# Design review: a nanobody against a Solanaceae non-specific lipid-transfer protein

The target is a non-specific lipid-transfer protein from Solanaceae: MAISRKLVKPLSLLLLYMVLLAESPPRAEAAITCSTVVNSLIPCLSYVMNGGKVPPTCCQGIKSLYGAAKTAADRRSVCSCLKTAASSVSGINFKNAAALPGKCGVKNIPFKISPKADCSKVK

The starting nanobody, numbered sequentially along its chain, is: QLQLQESGPGLVKPSETLSLTCTVSGGSVSSSNYFWGWIRQPPGKGLEWIGDIVIIKLTNYNPSLENRVTISVDTSKNQFSLKLSSVTAADTAVYYCARGRAENYPYGPFDVRGQGTLVTVSS

Computed backbone of the complex, before any changes:
Amino acid sequence: MAISRKLVKPLSLLLLYMVLLAESPPRAEAAITCSTVVNSLIPCLSYVMNGGKVPPTCCQGIKSLYGAAKTAADRRSVCSCLKTAASSVSGINFKNAAALPGKCGVKNIPFKISPKADCSKVK
Amino acid sequence: QLQLQESGPGLVKPSETLSLTCTVSGGSVSSSNYFWGWIRQPPGKGLEWIGDIVIIKLTNYNPSLENRVTISVDTSKNQFSLKLSSVTAADTAVYYCARGRAENYPYGPFDVRGQGTLVTVSS
Repeated sequence: MAISRKLVKPLSLLLLYMVLLAESPPRAEAAITCSTVVNSLIPCLSYVMNGGKVPPTCCQGIKSLYGAAKTAADRRSVCSCLKTAASSVSGINFKNAAALPGKCGVKNIPFKISPKADCSKVK
Repeated sequence: QLQLQESGPGLVKPSETLSLTCTVSGGSVSSSNYFWGWIRQPPGKGLEWIGDIVIIKLTNYNPSLENRVTISVDTSKNQFSLKLSSVTAADTAVYYCARGRAENYPYGPFDVRGQGTLVTVSS
């Protein structure tokens, strides 16, 4: 579902808010959350369960996560989130899940999507 | 033909839990191709997304409501449900259940909506 955009404050408050944000210290890039991982890959569900065509939005989600996972800690977090999701959702065809990065033009993924993955070894 | 039908009490007392059920006919609530959600429209206001559920387990909620909302699925009855706890007069609205396509998750639109049911929160 398209969520309702958060209501933008009146123009004067918006301008003040934008100034305050511009003066904030630079934020370190936030750690990847399991919510972000799972939500980005929901478009892939039909393929990983049933095969067939990979939706373009699925590949967009995979590429986005690949680009966002910049550190070994990020990649371990993605691994852990996917491992948990794989354990809790029935009907996943793990051959299809393993094929997804390649079908989306993403290579050198440092782990396989599996409920038995050892995420502590992900580099 | 897919149809969504809301059911539940039209009157709820303040501080109690609003409970609604959506019966899905002409499709399956457990399909990997779709997500299922709740939206509402308070009197004189626009549509507000409450939350959704995909593959019977994975939920996302509006951050302003998330501490009070539970969405769940009953696959044996082909239904999904909304519980909103600790209601106040501000929760008076027309409530709609809805379906969206998983390939557009999480920000894609709902493509099917029920007729809606008015829930009034009043002493």

All structures and binding outcomes here are predictions from modeled complexes, not measurements.

## CDR3 and CDR2 around target N39 and I42

Round 1 makes P109A in the binder's CDR3, where the proline has no consistent contact with the target. As far as predicted binding goes, the mutation is beneficial, and it is carried forward. A109 makes no lasting contact either, and the binder's placement changes. Contacts do not explain the gain, though removing proline may let the loop settle differently.

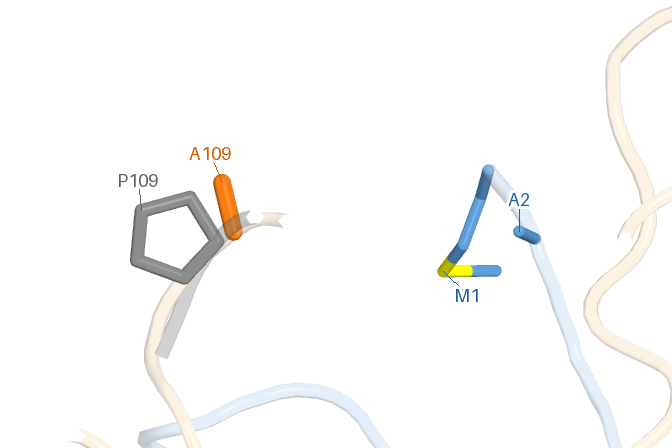
P109A is shown with the old side chain in gray, the new one in orange, and target M1 and A2 in blue. In every panel, a dashed line is a polar contact in that particular model; the description keeps to bonds found in a majority of the models.

Round 2 tries N60R/Y105H. In CDR2, N60 hydrogen-bonds to target N39, while Y105 in CDR3 rests against target N39 and I42. Computationally, this variant binds far less favorably than the best design so far and is dropped. It has no reliable placement on the target, and the loss cannot be assigned to either mutation alone.

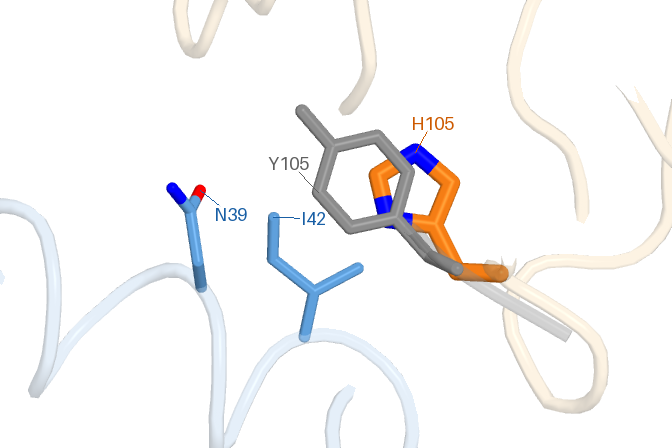
Y105H is shown with target N39 and I42.

Round 3 makes A102W in CDR3, where alanine just grazes target I42 and P43. Predicted affinity turns out much lower, so alanine stays. No convincing complex forms, which suggests that the large indole ring does not fit beside this helical surface.

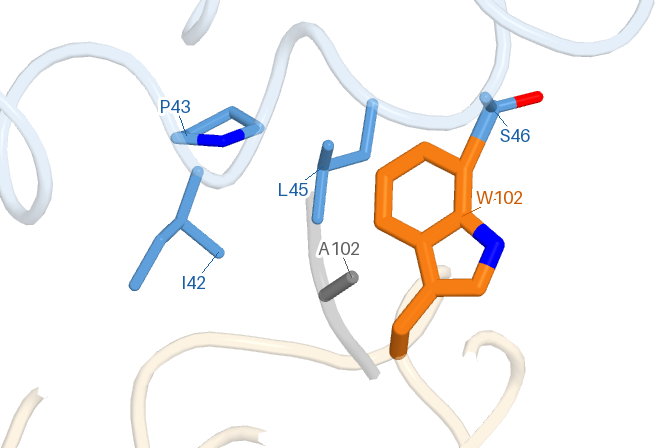
A102W appears with target I42, P43, L45 and S46.

Round 4 tests V54L in CDR2, where valine sits against target I42. For modeled binding, the mutation is detrimental and is not kept. The binder's position becomes uncertain. Both residues are hydrophobic, so the contact probably depends on valine's shorter, β-branched shape.

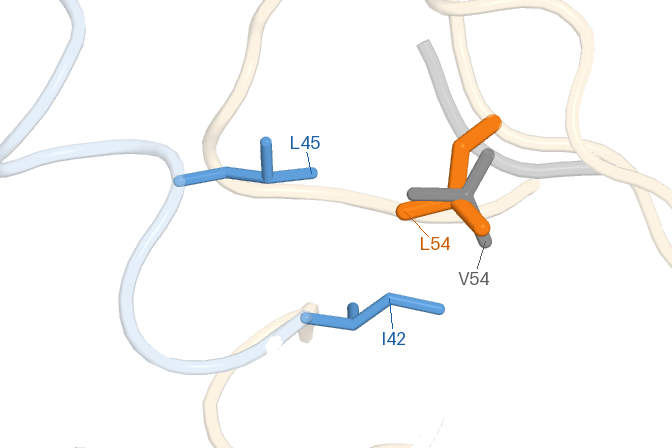
V54L is laid onto the earlier design's pose, with target I42 and L45.

Round 5 makes Y105F, removing the hydroxyl from the ring that lies against target N39 and I42. The variant is computed to bind less favorably than the best design so far, so tyrosine stays. F105 meets the same residues in a shifted complex. The hydroxyl may suit the polar surroundings of target N39, although no specific hydrogen bond accounts for the difference.

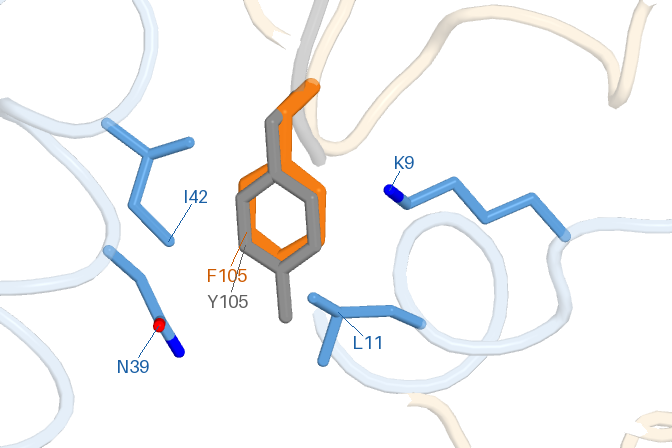
Y105F is shown with target K9, L11, N39 and I42, the old binder laid onto the new pose.

Round 6 tries A102V at the alanine that brushes target I42 and P43. Predicted affinity is essentially unchanged, and the mutation is not adopted. Valine makes fuller contact with both residues as the binder repositions. A compact hydrophobic group seems to fit here without adding anything useful.

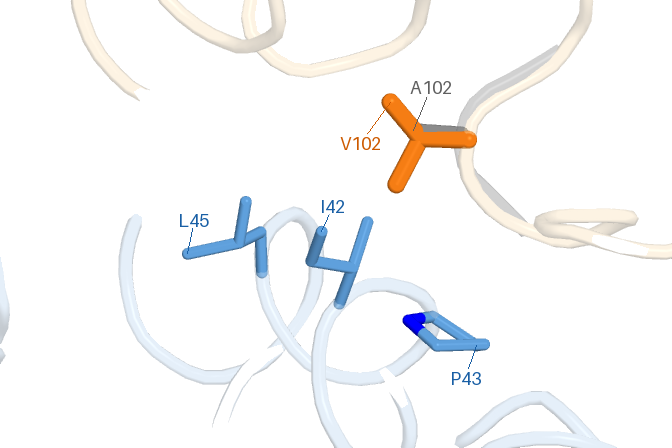
A102V is shown with target I42, P43 and L45, the old binder superimposed on the new pose.

## CDR1 contacts and the CDR3 loop

Round 7 makes S32M in CDR1. Serine lies against target L45 and M49 and hydrogen-bonds to target N50. The mutation is detrimental to predicted binding and is set aside. The complex is no longer well defined. Methionine might seem suited to the hydrophobic neighbors, but it lacks serine's hydroxyl and probably needs more room.

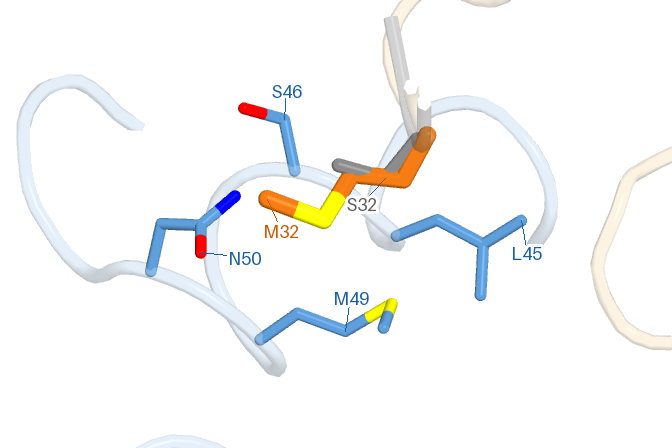
S32M is laid onto the earlier design's pose, with target L45, S46, M49 and N50.

Round 8 tests A102M, again replacing alanine's light contact with target I42 and P43. In the model, this binder compares very unfavorably with the best design so far and is discarded. It finds no dependable binding position. Taken with tryptophan and valine, this suggests that the site rejects long side chains even when they are flexible.

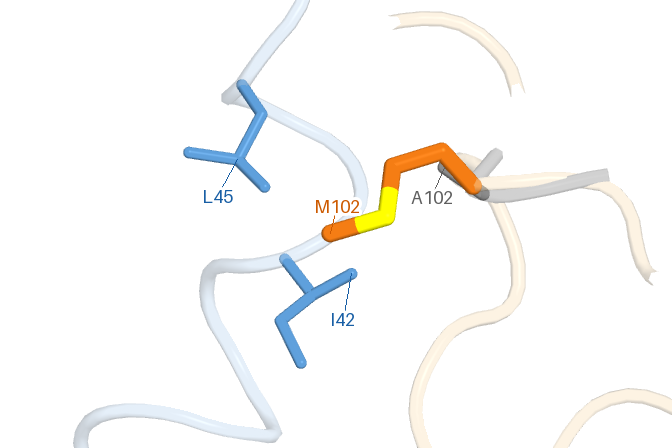
A102M is overlaid on the earlier design's pose, with target I42 and L45.

Round 9 makes Y107P at a CDR3 tyrosine with no persistent target contact. Predicted affinity turns out higher, and the mutation joins P109A in the best design so far. The binder shifts, but P107 gains no regular partner. Proline may restrict the loop to a useful shape, something the contacts cannot establish.

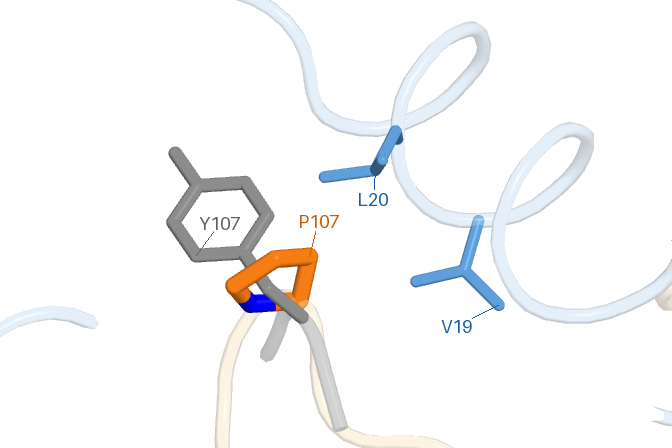
Y107P is shown with target V19 and L20, the old binder laid onto the new pose.

Round 10 tries G108R at the neighboring glycine, which also has no stable contact with the target. As far as predicted binding goes, the mutation is neutral, and glycine stays. The binder's placement changes without arginine engaging the target, so the added bulk and charge may simply face solvent.

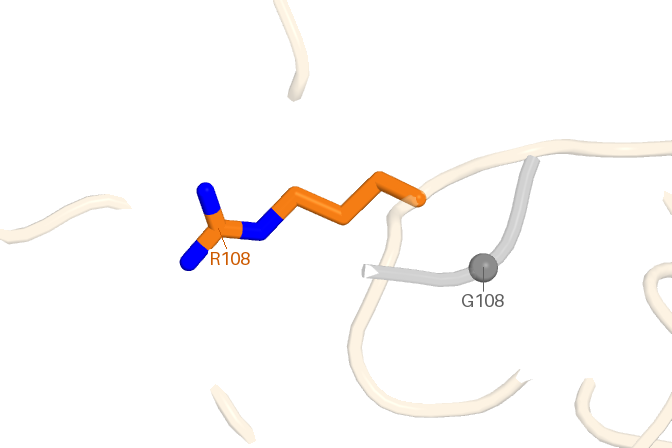
G108R is shown with no target residue close enough to be drawn.

Round 11 makes N33S in CDR1, where asparagine hydrogen-bonds to target S46. Computationally, the variant binds comparably to the best design so far, which is retained. In the shifted complex, the shorter serine only skims target S46. The hydrogen bond therefore appears to contribute little, or the movement compensates for its loss.

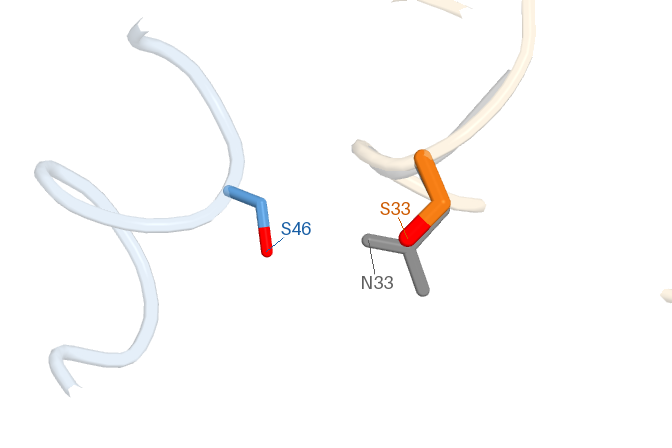
N33S appears with target S46.

## CDR2 and CDR3 along target V38 to P43

Round 12 tests N60W, replacing the amide that hydrogen-bonds to target N39. Expected affinity is far lower, and asparagine is kept. The variant cannot be placed with confidence. A bulky ring probably both disrupts the polar pairing and crowds the target helix.

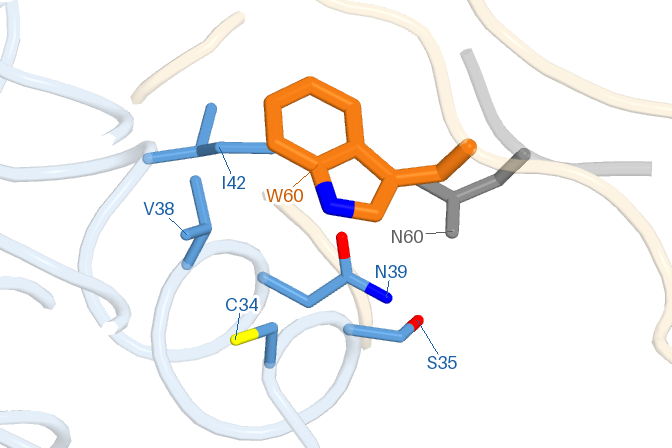
N60W is shown with target C34, S35, V38, N39 and I42.

Round 13 combines I56P/P106R. In CDR2, I56 has no sustained target contact, while P106 in CDR3 lightly touches target N39. For predicted binding, the pair is beneficial, and both mutations are carried forward. Neither new residue holds a contact, but the binder moves, and its L58 leaves target V89 and settles against target I42. The gain may come from this indirect repacking, and neither mutation can be credited alone.

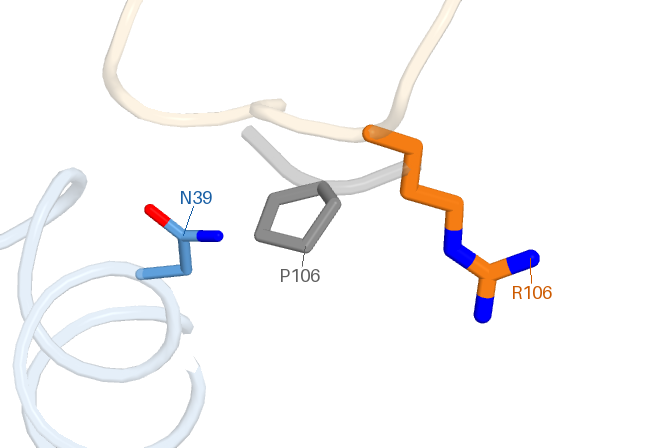
P106R is shown with target N39.

Round 14 tries L58F/Y105L. Binder L58 now lies against target V38 and I42, and binder Y105 against target I42. The variant is computed to bind much less favorably than the best design so far and is dropped. No well-defined complex emerges. Reshaping two side chains around target I42 plausibly spoils the fit despite their hydrophobicity, but their separate effects are unknown.

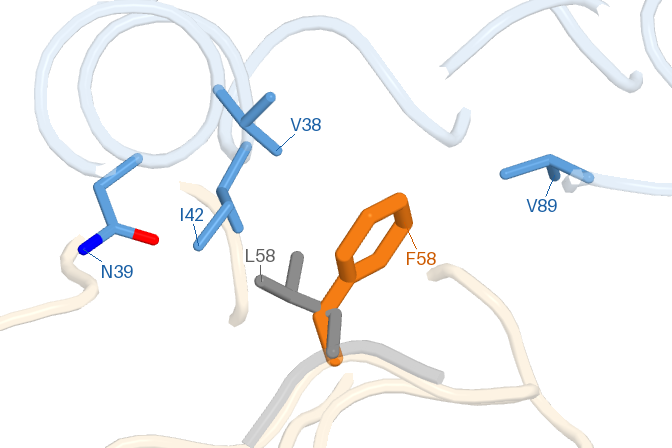
L58F is laid onto the earlier design's pose, with target V38, N39, I42 and V89.

Round 15 makes N60F at the asparagine that still hydrogen-bonds to target N39. Predicted affinity falls sharply, so N60 remains. Phenylalanine does rest against target N39 and I42, but its ring cannot supply the hydrogen bond. As with tryptophan, aromatic bulk seems a poor substitute for a small polar partner.

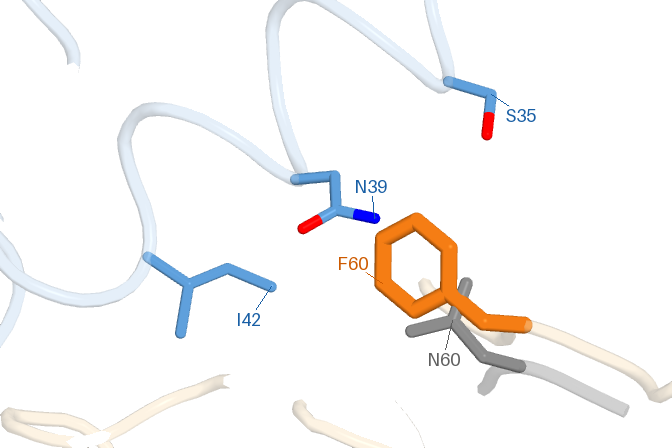
N60F appears with target S35, N39 and I42.

Round 16 tests L58T/E103T. Binder L58 contacts target V38 and I42, while E103 in CDR3 leans on target P55 and hydrogen-bonds through its backbone to target T57. The pair is strongly detrimental to modeled binding and is not kept. The binding geometry becomes uncertain. The shorter threonines may fail to reach either patch, although this round cannot separate their contributions.

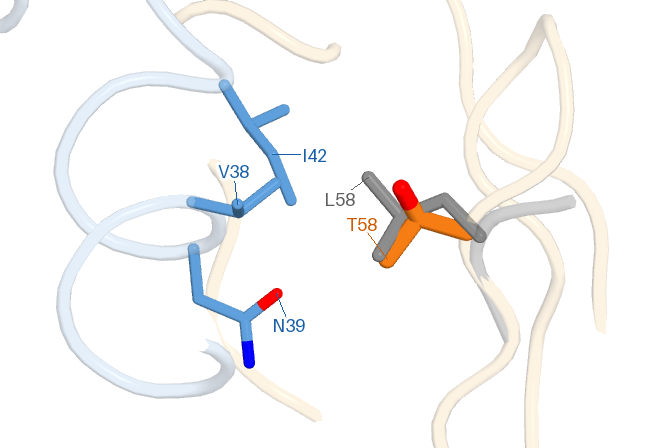
L58T is overlaid on the earlier design's pose, with target V38, N39 and I42.

Round 17 makes A102D, placing a charge where alanine grazes target I42 and P43. Computationally, the variant binds less favorably than the best design so far, and alanine stays. Aspartate presses against target I42, and binder N33 loses its hydrogen bond to target S46. Since N33S suggests that bond is dispensable, the likelier cost is a carboxylate against a hydrophobic surface.

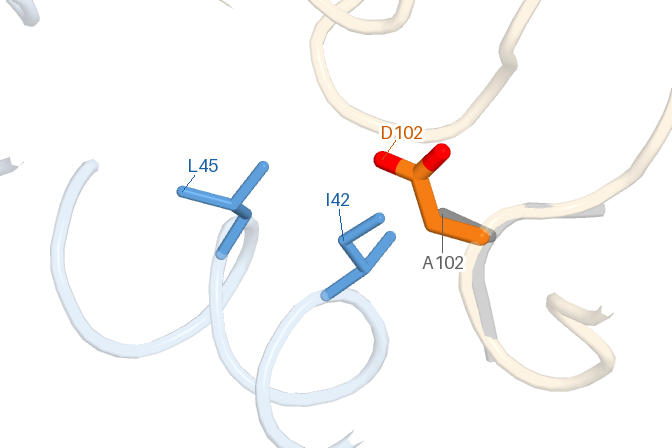
A102D is shown with target I42 and L45.

## The whole interface

The best design overall carries I56P/P106R/Y107P/P109A. It is predicted to bind far better than the starting nanobody, with moderate confidence in the modeled interface.

Its sequence is: QLQLQESGPGLVKPSETLSLTCTVSGGSVSSSNYFWGWIRQPPGKGLEWIGDIVIPKLTNYNPSLENRVTISVDTSKNQFSLKLSSVTAADTAVYYCARGRAENYRPGAFDVRGQGTLVTVSS

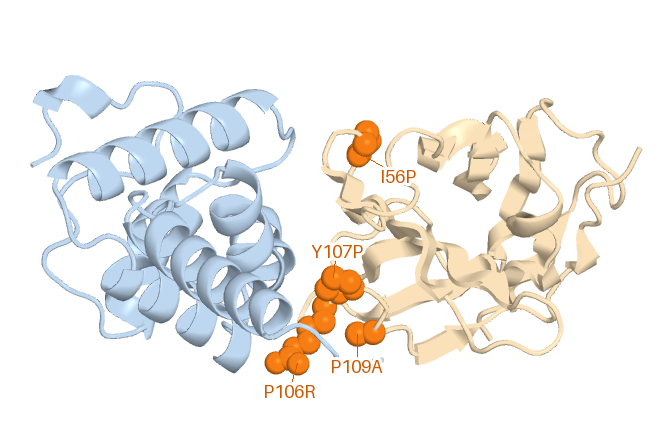
The final complex shows the target in pale blue, the binder in pale orange, and the side chains that differ from the start as orange spheres.

The predictions favor a binder that surrounds target I42 with well-fitted hydrophobic groups: a compact valine at 54, a leucine at 58 that also reaches target V38, and tyrosine rather than phenylalanine at 105. The case for L58 is less direct, because it is only mutated in pairs. Small polar side chains are favored at binder N60 and S32, which hydrogen-bond to target N39 and N50, respectively.

Around this core, binder I55 meets target V89, binder K57 meets target S88, and binder E103 meets target P55 and T57, though no round isolates their preferences. Binder N33 hydrogen-bonds to target S46 but can give way to serine. Binder position 102 is best kept small and uncharged, as alanine or valine.

In the binder, the predictions argue against aromatic rings at 60, long or acidic side chains at 102, methionine at 32 and leucine at 54. They favor keeping the main contacts intact and supporting them with P56, R106, P107 and A109, which have no steady target partners and probably act through loop shape.